Side-chain preferences of a nanobody modelled against a HigA antitoxin

The binding site on this HigA-family addiction module antidote protein posed a problem of mixed chemistry. Its helices presented aliphatic and aromatic side chains among charged ones, while neighbouring loops added small polar residues and exposed backbone. A binder had to cover the nonpolar surface without leaving buried polar groups unpartnered.

Target sequence: MMHNPPHPGELLRDEVIGALDLSVTEAASRLAMSRVALSRVLNGKAGISPDLAVRLEQAGASTARAWLAMQANYDLWCAMQHKQPPVRRLQDATDETGTADAYGHA

Starting nanobody sequence: QVQLVQSGGGLVQAGGSLRLSCAASVRILSINPMGWYRQAPGKQRELVADILFASYTNYADSGKGRFTISRDNAKNTVYLQMNRLKPEDTAVYYCHADLGARRGGEAWGQGTQVTVSS

Co-folded model of the target and the binder:
């Protein structure tokens, strides 16, 4: 998994909309969404929804799966940066290797 | 119809390096994923690395830290630099592009054999 991945809205802003020299207003119109909703995505205040990912593919901007994968990578990275409460294993450590305890912070 | 033409494979000793190249017959926008898969005998084809835009990269754990994917948009070419090669890296390597349904879906290269001797 990519280290410190960018928010996918930044890539949409810079590598698609900016590269095409489109205004946010025009891009939002073509994507059938409000300017405010698109602006939130471009500024990292909202994620790329499955609906938006499908529209991006239909509009010729990559594939829906690529956008959703980038969003998942970002979300997972952010979750890994948070301190989580203590969790217990869901499965007992009874396997013959016994090594599960040796890797408790992987 | 997009054609992906590969080059750069071959036989190399363990610890050595190879660079794979994959050129597209037409311009593939940097916004579409391109990458490399590999298939060893008796195994399923697996992702090695992919790239989106200039530098949004993903690597399989098996090659992480040893393999580097890159692209040159002016040449419509994607590269896989493979360093510190191991015998278990022996496989046929396939270039891949995901063009979305609007552009015909996925395209695959012809395959390039990489053989790493011990």
């Amino acid at each position: 998994m990519m280290h410190n991945p960018p928010h996918p809205g930044e890539l949409l802003r810079d590598e698609v909309i900016g590269a095409l020299d489109l205004s946010v207003t025009e891009a939002a119109s073509r994507l059938a969404m409000s300017r405010v909703a698109l602006s939130r995505v471009l500024n990292g205040k909202a994620g790329i929804s499955p609906d938006l990912a499908v529209r991006l593919e239909q509009a010729g901007a990559s594939t829906a799966r690529a956008w959703l994968a980038m969003q998942a990578n970002y979300d997972l990275w952010c979750a890994m940066q948070h301190k989580q409460p203590p969790v217990r294993r869901l499965q007992d450590a009874t396997d013959e290797t016994g090594t599960a305890d040796a890797y408790g912070h992987a | 119809q997009v054609q992906l033409v590969q080059s750069g494979g071959g036989l190399v000793q363990a610890g050595g390096s190879l660079r794979l190249s994959c050129a597209a017959s037409v311009r593939i926008l940097s916004i579409n994923p391109m990458g490399w898969y590999r298939q060893a005998p008796g195994k399923q084809r697996e992702l090695v690395a992919d790239i989106l835009f200039a530098s949004y990269t993903n690597y399989a754990d098996s090659g992480k830290g040893r393999f580097t994917i890159s692209r040159d948009n002016a040449k419509n070419t994607v590269y896989l630099q493979m360093n510190r090669l191991k015998p278990e890296d022996t496989a046929v390597y396939y270039c891949h592009a995901d063009l979305g349904a609007r552009r015909g879906g996925e395209a695959w290269g012809q395959g390039t054999q990489v053989t790493v001797s011990s």

All structures and outcomes reported here came from computational prediction, and none was measured in an experiment. Residues were numbered sequentially along each chain, without an antibody numbering scheme. Each round applied substitutions to the nanobody and compared the result with the baseline, the best design up to that point.

In round 1, Pro33Ser/Tyr56Met was predicted to impair binding. Tyr56, in CDR2, had rested against the target's Met2, Pro6, Leu11 and Met70 and hydrogen-bonded to its Asn73, whereas Pro33, in CDR1, had only grazed the surface. The variant could not be placed reliably. Methionine offered neither a ring nor a hydroxyl, a plausible cause, although losing proline may also have loosened CDR1.

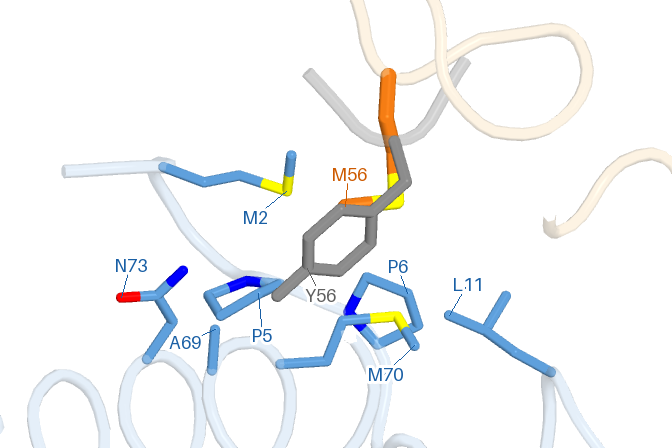
Tyr56Met near target Met2, Pro6, Leu11, Met70 and Asn73, with the old side chain gray, the new one orange and target residues blue. Dashes in these pictures mark polar contacts in a single prediction; the text goes by what most predictions agree on, which may be fewer bonds.

Predicted affinity fell with Ile31Val/Gly100Phe in round 2, and no dependable binding geometry emerged. Ile31, in CDR1, had touched the target's Ala61 and made a backbone hydrogen bond to its Ser62. Gly100, in CDR3, had lain lightly against target Glu57 and Thr63. A phenyl ring may have crowded that spot, but the shortening at position 31 could also have contributed.

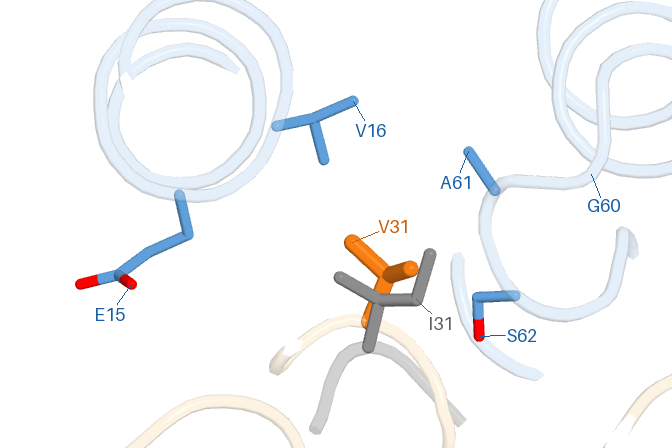
Ile31Val near target Gly60, Ala61 and Ser62.

Round 3 tested Arg102Ser in CDR3, which left predicted affinity essentially unchanged. Arginine had hydrogen-bonded to the backbone of target Gln58, while serine merely brushed target Glu57. The long cationic side chain appeared dispensable, and the starting design remained the baseline.

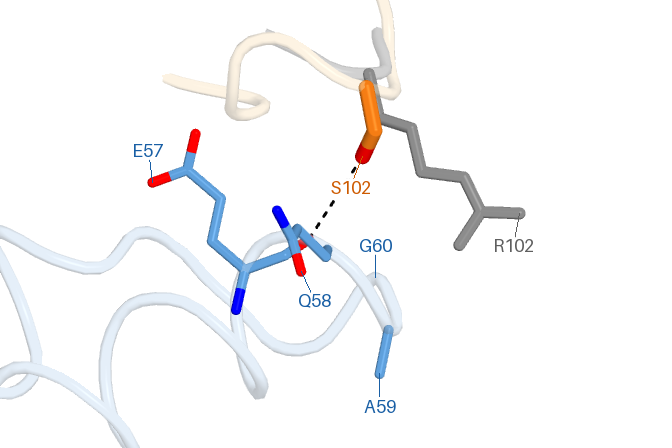
Arg102Ser beside target Glu57 and Gln58.

Ile28Leu, in round 4, made little difference to predicted binding and was not retained. Neither isomer kept steady contact with the target from this CDR1 position. Elsewhere, the nanobody's Leu52 lost its contact with target Met70, at no evident cost.

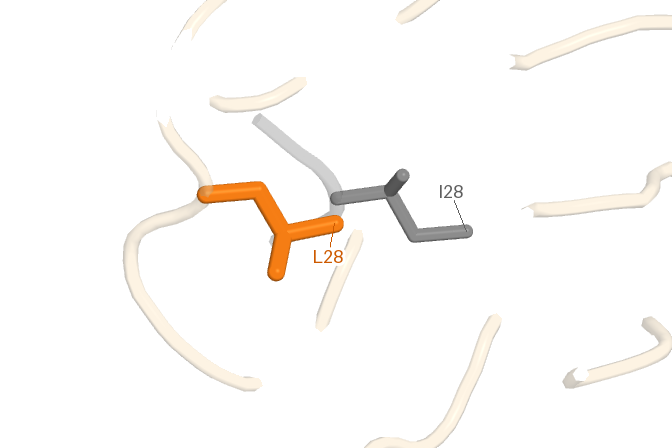
Ile28Leu, with no target residue near enough to draw.

In round 5, Leu52Ile/Ala54Pro was predicted to improve binding, and it became the baseline. Leu52 had met only Met70 on the target, whereas Ile52 reached Ala66 as well. Pro54 came lightly against target Glu15, where alanine had made no lasting contact. Broader nonpolar coverage or a stiffer CDR2 might have accounted for the gain, but the substitutions were not separated.

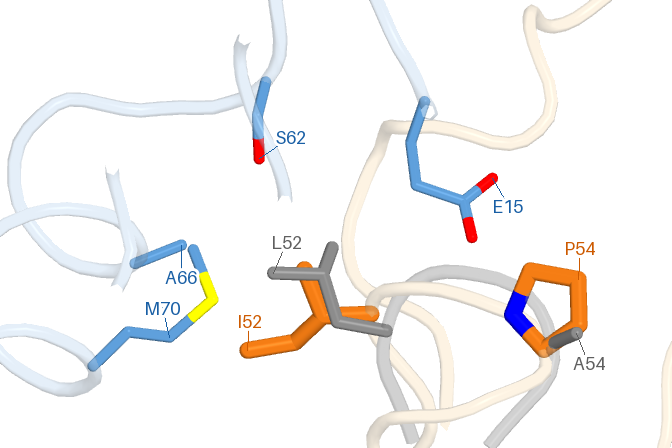
Leu52Ile/Ala54Pro near target Glu15, Ala66 and Met70.

The round 6 variant, Ile52Tyr/Phe53Thr, was predicted to bind worse, and its position on the target was uncertain. Phe53, in CDR2, had nestled among the target's Leu11, Glu15, Val16, Trp67 and Met70, a largely hydrophobic helical patch. Threonine was probably too small and polar to cover it, and tyrosine may have fitted poorly where Ile52 had met Ala66 and Met70.

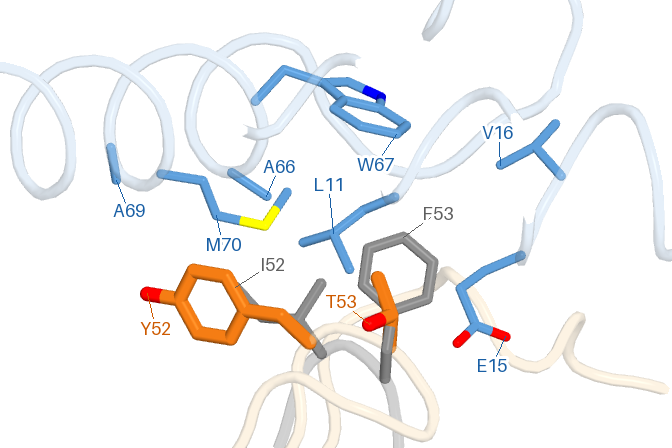
Phe53Thr/Ile52Tyr among target Leu11, Val16, Ala66, Trp67 and Met70.

With Pro54Asn/Ser55Tyr in round 7, predicted affinity fell. Asn54 lost proline's light touch on target Glu15, while Tyr55 settled against target Met2, Pro6 and Leu11, more extensively than serine had. In CDR1, Ile31 lost its contacts with target Val16, Ala61 and Ser62, as Ser30 and Asn32 formed hydrogen bonds to the loop at target Ser62 and Thr63. The added aromatic contact may have come at the expense of the fit elsewhere.

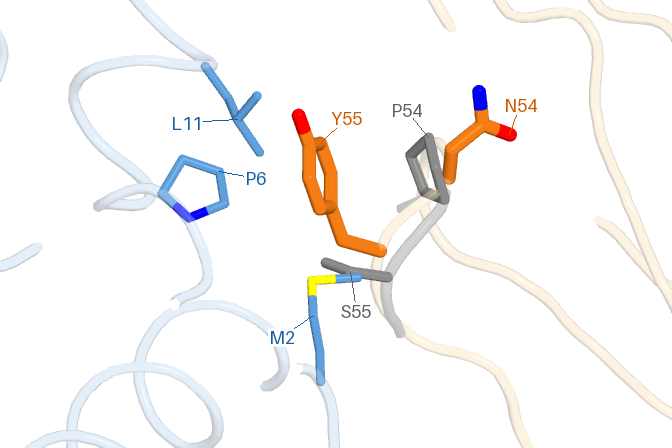
Ser55Tyr/Pro54Asn near target Met2, Pro6 and Leu11, with the old binder laid onto the new pose.

Round 8 introduced Asn32Tyr/Thr57Ile, and predicted affinity rose. Asn32 had skimmed target Ser62 and Thr63, but Tyr32 had no steady partner, and CDR2 position 57 only grazed target Met2 with either side chain. Ile31 exchanged contact with target Val16 for contact with Gly60. These small changes did not explain the gain. Both substitutions entered the baseline.

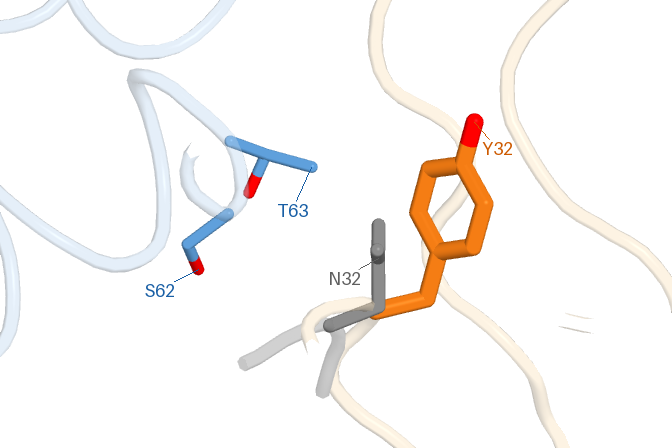
Asn32Tyr beside target Ser62 and Thr63.

In round 9, Phe53Gln/Gly100Tyr was predicted to impair binding severely, leaving no reliable model of the complex. Glutamine put a polar amide in place of the ring that had covered target Leu11, Val16, Trp67 and Met70. Tyrosine added bulk where glycine had approached target Glu57 and Thr63. Either could have been responsible.

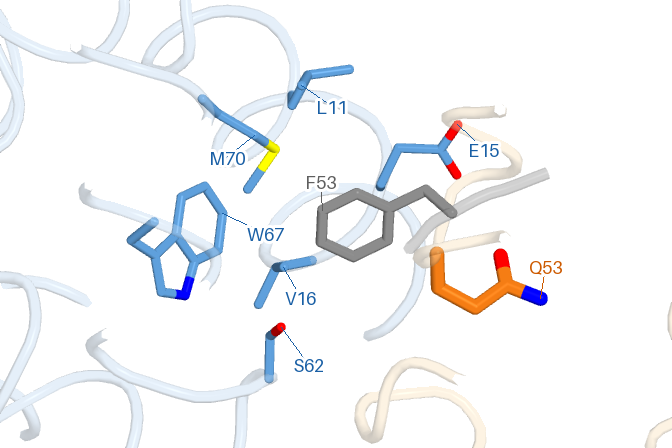
Phe53Gln near target Leu11, Val16, Trp67 and Met70, with the variant laid onto the earlier design's pose.

Predicted affinity held level with Ile52Phe in round 10. Phenylalanine covered the same target residues, Ala66 and Met70, while the nanobody's Tyr32 and Pro33 gained contacts with target Ser62 and Ala66, respectively, and Ile31 left target Gly60. Position 52 thus seemed to have room for a nonpolar ring, which suggested that aromatic bulk there was not by itself the problem in round 6. The baseline kept Ile52.

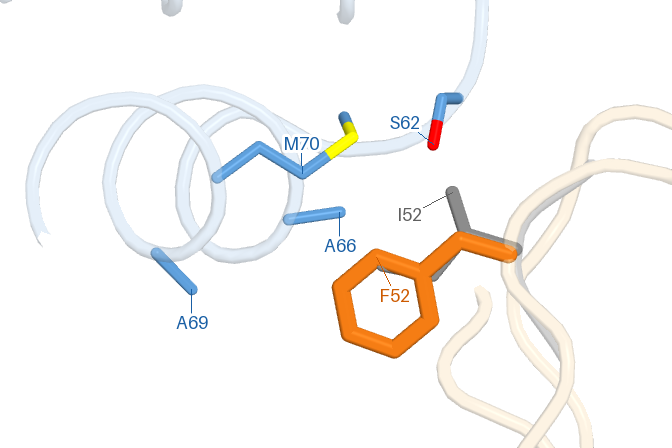
Ile52Phe near target Ala66 and Met70.

In round 11, Ile31Asn was predicted to bind better and was carried forward. Isoleucine had pressed against target Gly60 and Ala61, whereas asparagine only skirted those residues and Ser62. An amide may have suited this stretch of exposed backbone and small side chains better than a hydrocarbon, although no new hydrogen bond appeared to support that inference.

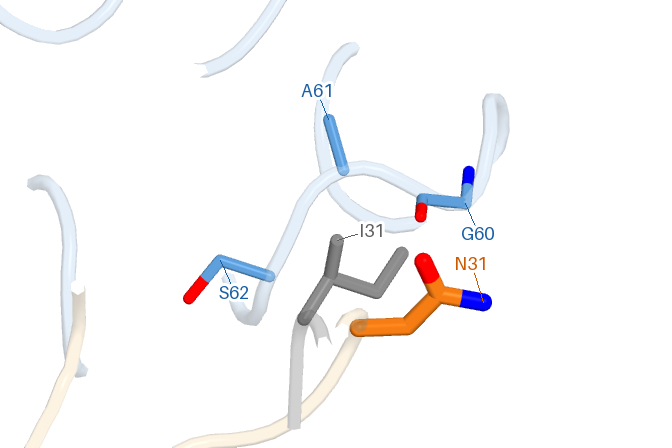
Ile31Asn beside target Gly60, Ala61 and Ser62.

Ile28Leu/Ala101Ser, in round 12, produced no clear change in predicted binding, and the baseline stood. Leu28 again lacked steady target contact. In CDR3, Ser101 kept alanine's backbone hydrogen bond to target Glu57 and added one through its hydroxyl, but Arg102 lost its bond to the backbone of target Gln58. The gain and loss may have cancelled.

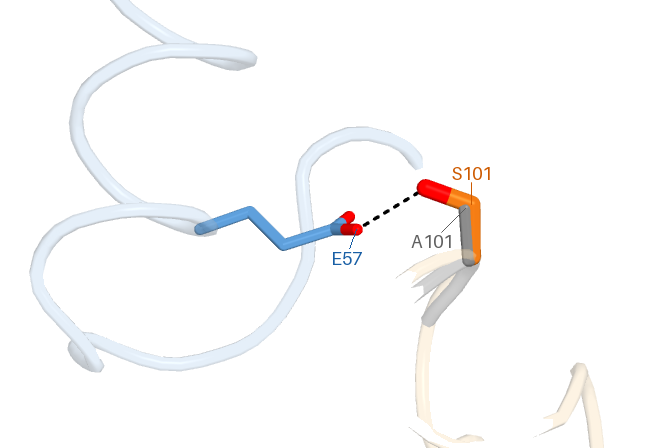
Ala101Ser beside target Glu57.

Predicted affinity rose in round 13 with Ile28Leu/Tyr32Thr/Arg102Ser, which became the baseline. Leu28 remained clear of the target. Thr32 gave up the contact that Tyr32 had by then made with target Thr63, and Pro33 took it up. Ser102 replaced arginine's interactions with target Gln58 by backbone and side-chain hydrogen bonds to target Glu57. Nearby, Arg103 bonded to the Glu57 backbone, and Glu106 formed a salt bridge with target Arg65. Ile28Leu and Arg102Ser had each been neutral alone in the starting design, so the gain may have required Tyr32Thr, the combination or the earlier substitutions.

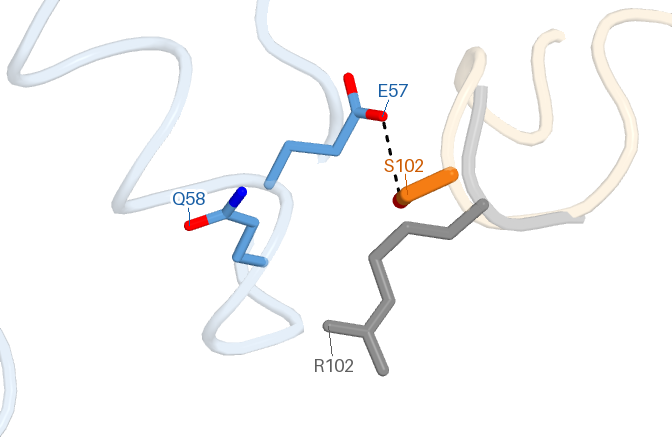
Arg102Ser next to target Glu57 and Gln58.

In round 14, Phe53His caused predicted affinity to fall sharply. The nanobody shifted, and histidine touched target Pro6 and Met70 while losing Leu11, Glu15, Val16 and Trp67. Ile52 left target Met70, Ser55 lost a hydrogen bond to target Glu15, and Leu29 moved from target Gly60 to Glu15, Val16 and Ala61. This single substitution indicated that a smaller, polar ring could not stand in for phenylalanine on the hydrophobic patch.

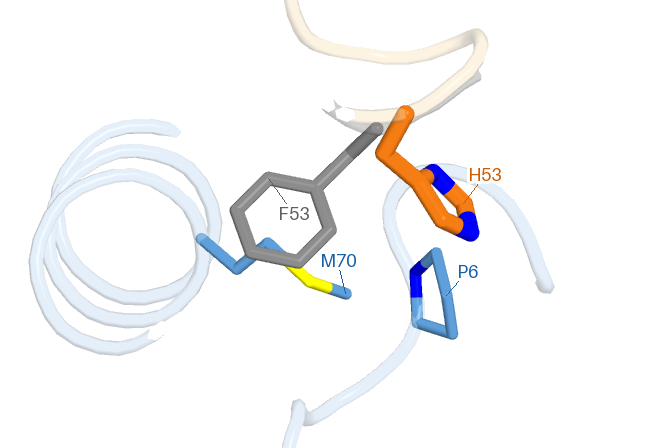
Phe53His near target Pro6 and Met70, with the old binder laid onto the new pose.

Round 15 tested Ser102Asp, and predicted affinity stayed about the same. Aspartate gave up serine's hydrogen bonds to target Glu57 and placed a negative charge near that carboxylate. The contacts did not explain this tolerance, though it agreed with the indifference to Arg102Ser in round 3. Ser102 stayed in the baseline.

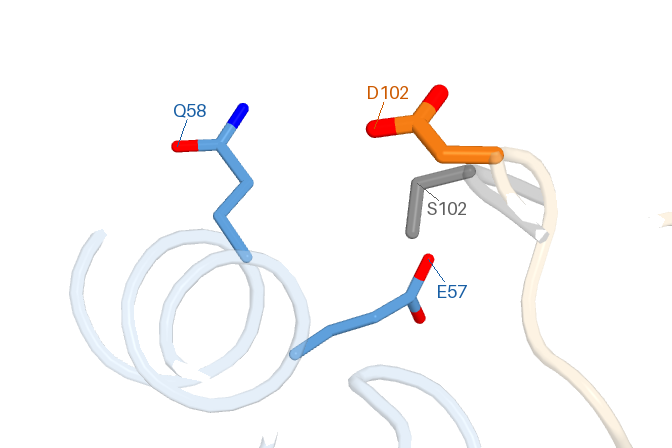
Ser102Asp near target Glu57 and Gln58.

Tyr56Phe/Gly100Trp, in round 16, was predicted to bind much worse and yielded no trustworthy arrangement of the two chains. Phenylalanine kept the ring that had covered target Met2, Pro6, Leu11 and Met70 but lacked the hydroxyl for Asn73. Tryptophan replaced glycine with a large indole near target Glu57 and Thr63. The lost hydrogen bond could not be distinguished from possible crowding.

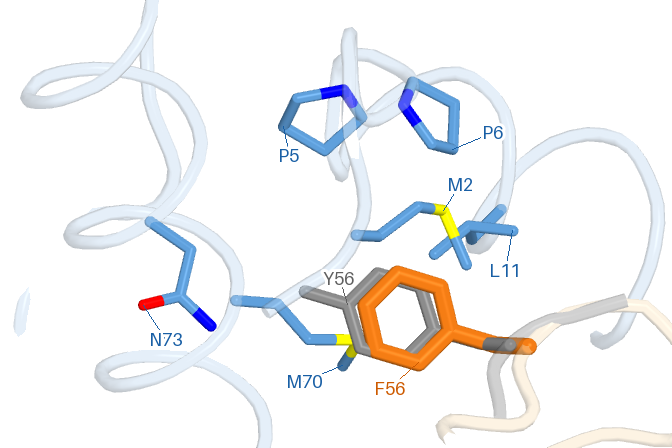
Tyr56Phe among target Met2, Pro6, Leu11, Met70 and Asn73.

In round 17, Phe53Val/Gly100Asn/Ala101Leu brought a steep fall in predicted affinity. Val53 retained target Leu11 and Glu15 but no longer reached Val16, Trp67 or Met70, suggesting that size mattered alongside hydrophobicity. Asn100 leaned on target Glu57, while Leu101 lost alanine's backbone hydrogen bond to it, and the bonds from Ser102 also disappeared. Pro33 left target Thr63. New contacts from Asn31 to target Ala61 and Ser62, and from Pro54 to target Glu15, evidently did not compensate.

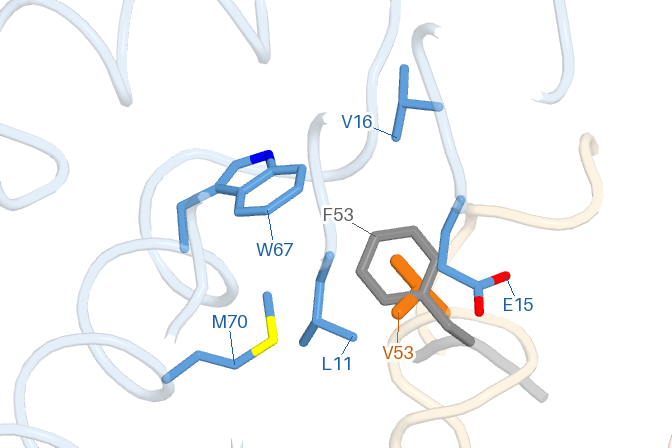
Phe53Val near target Leu11, Glu15, Val16, Trp67 and Met70.

The best design overall was that of round 13, which carried Ile28Leu/Ile31Asn/Asn32Thr/Leu52Ile/Ala54Pro/Thr57Ile/Arg102Ser relative to the start. It was predicted to bind far better than the starting nanobody, with a confidently modelled interface.

Final sequence: QVQLVQSGGGLVQAGGSLRLSCAASVRLLSNTPMGWYRQAPGKQRELVADIIFPSYINYADSGKGRFTISRDNAKNTVYLQMNRLKPEDTAVYYCHADLGASRGGEAWGQGTQVTVSS

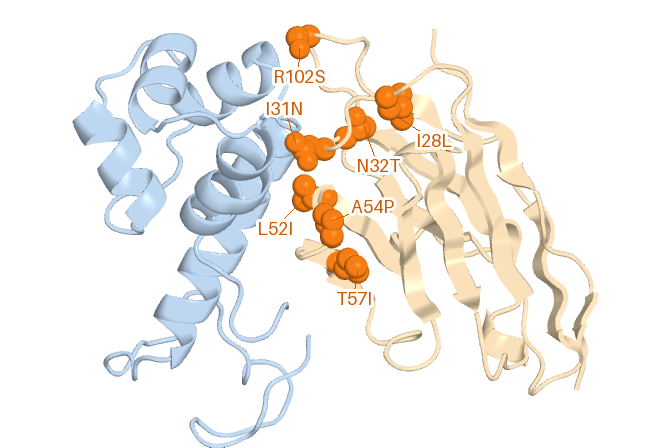
The final complex, with the target pale blue, the nanobody pale orange and side chains differing from the start as orange spheres.

Overall, the predictions favored a hydrophobic CDR2 core flanked by polar contacts. The clearest preference was for a large nonpolar ring, Phe53, over the target's Leu11, Val16, Trp67 and Met70. Beside it, isoleucine or phenylalanine at position 52 covered target Ala66 and Met70, Ser55 bonded to target Glu15, and Tyr56 combined nonpolar contact with a hydrogen bond to target Asn73. In CDR1, asparagine was preferred to isoleucine at position 31, near target Ser62, and Pro33 rested on target Thr63. In CDR3, positions 101 to 103 hydrogen-bonded to target Glu57, with position 102 accepting varied polar side chains, while Asp98 and Glu106 paired with target Arg65. The predictions argued most directly against smaller or more polar residues at position 53. They also disfavored every variant that replaced Tyr56 or enlarged Gly100, although those positions were only changed together with others.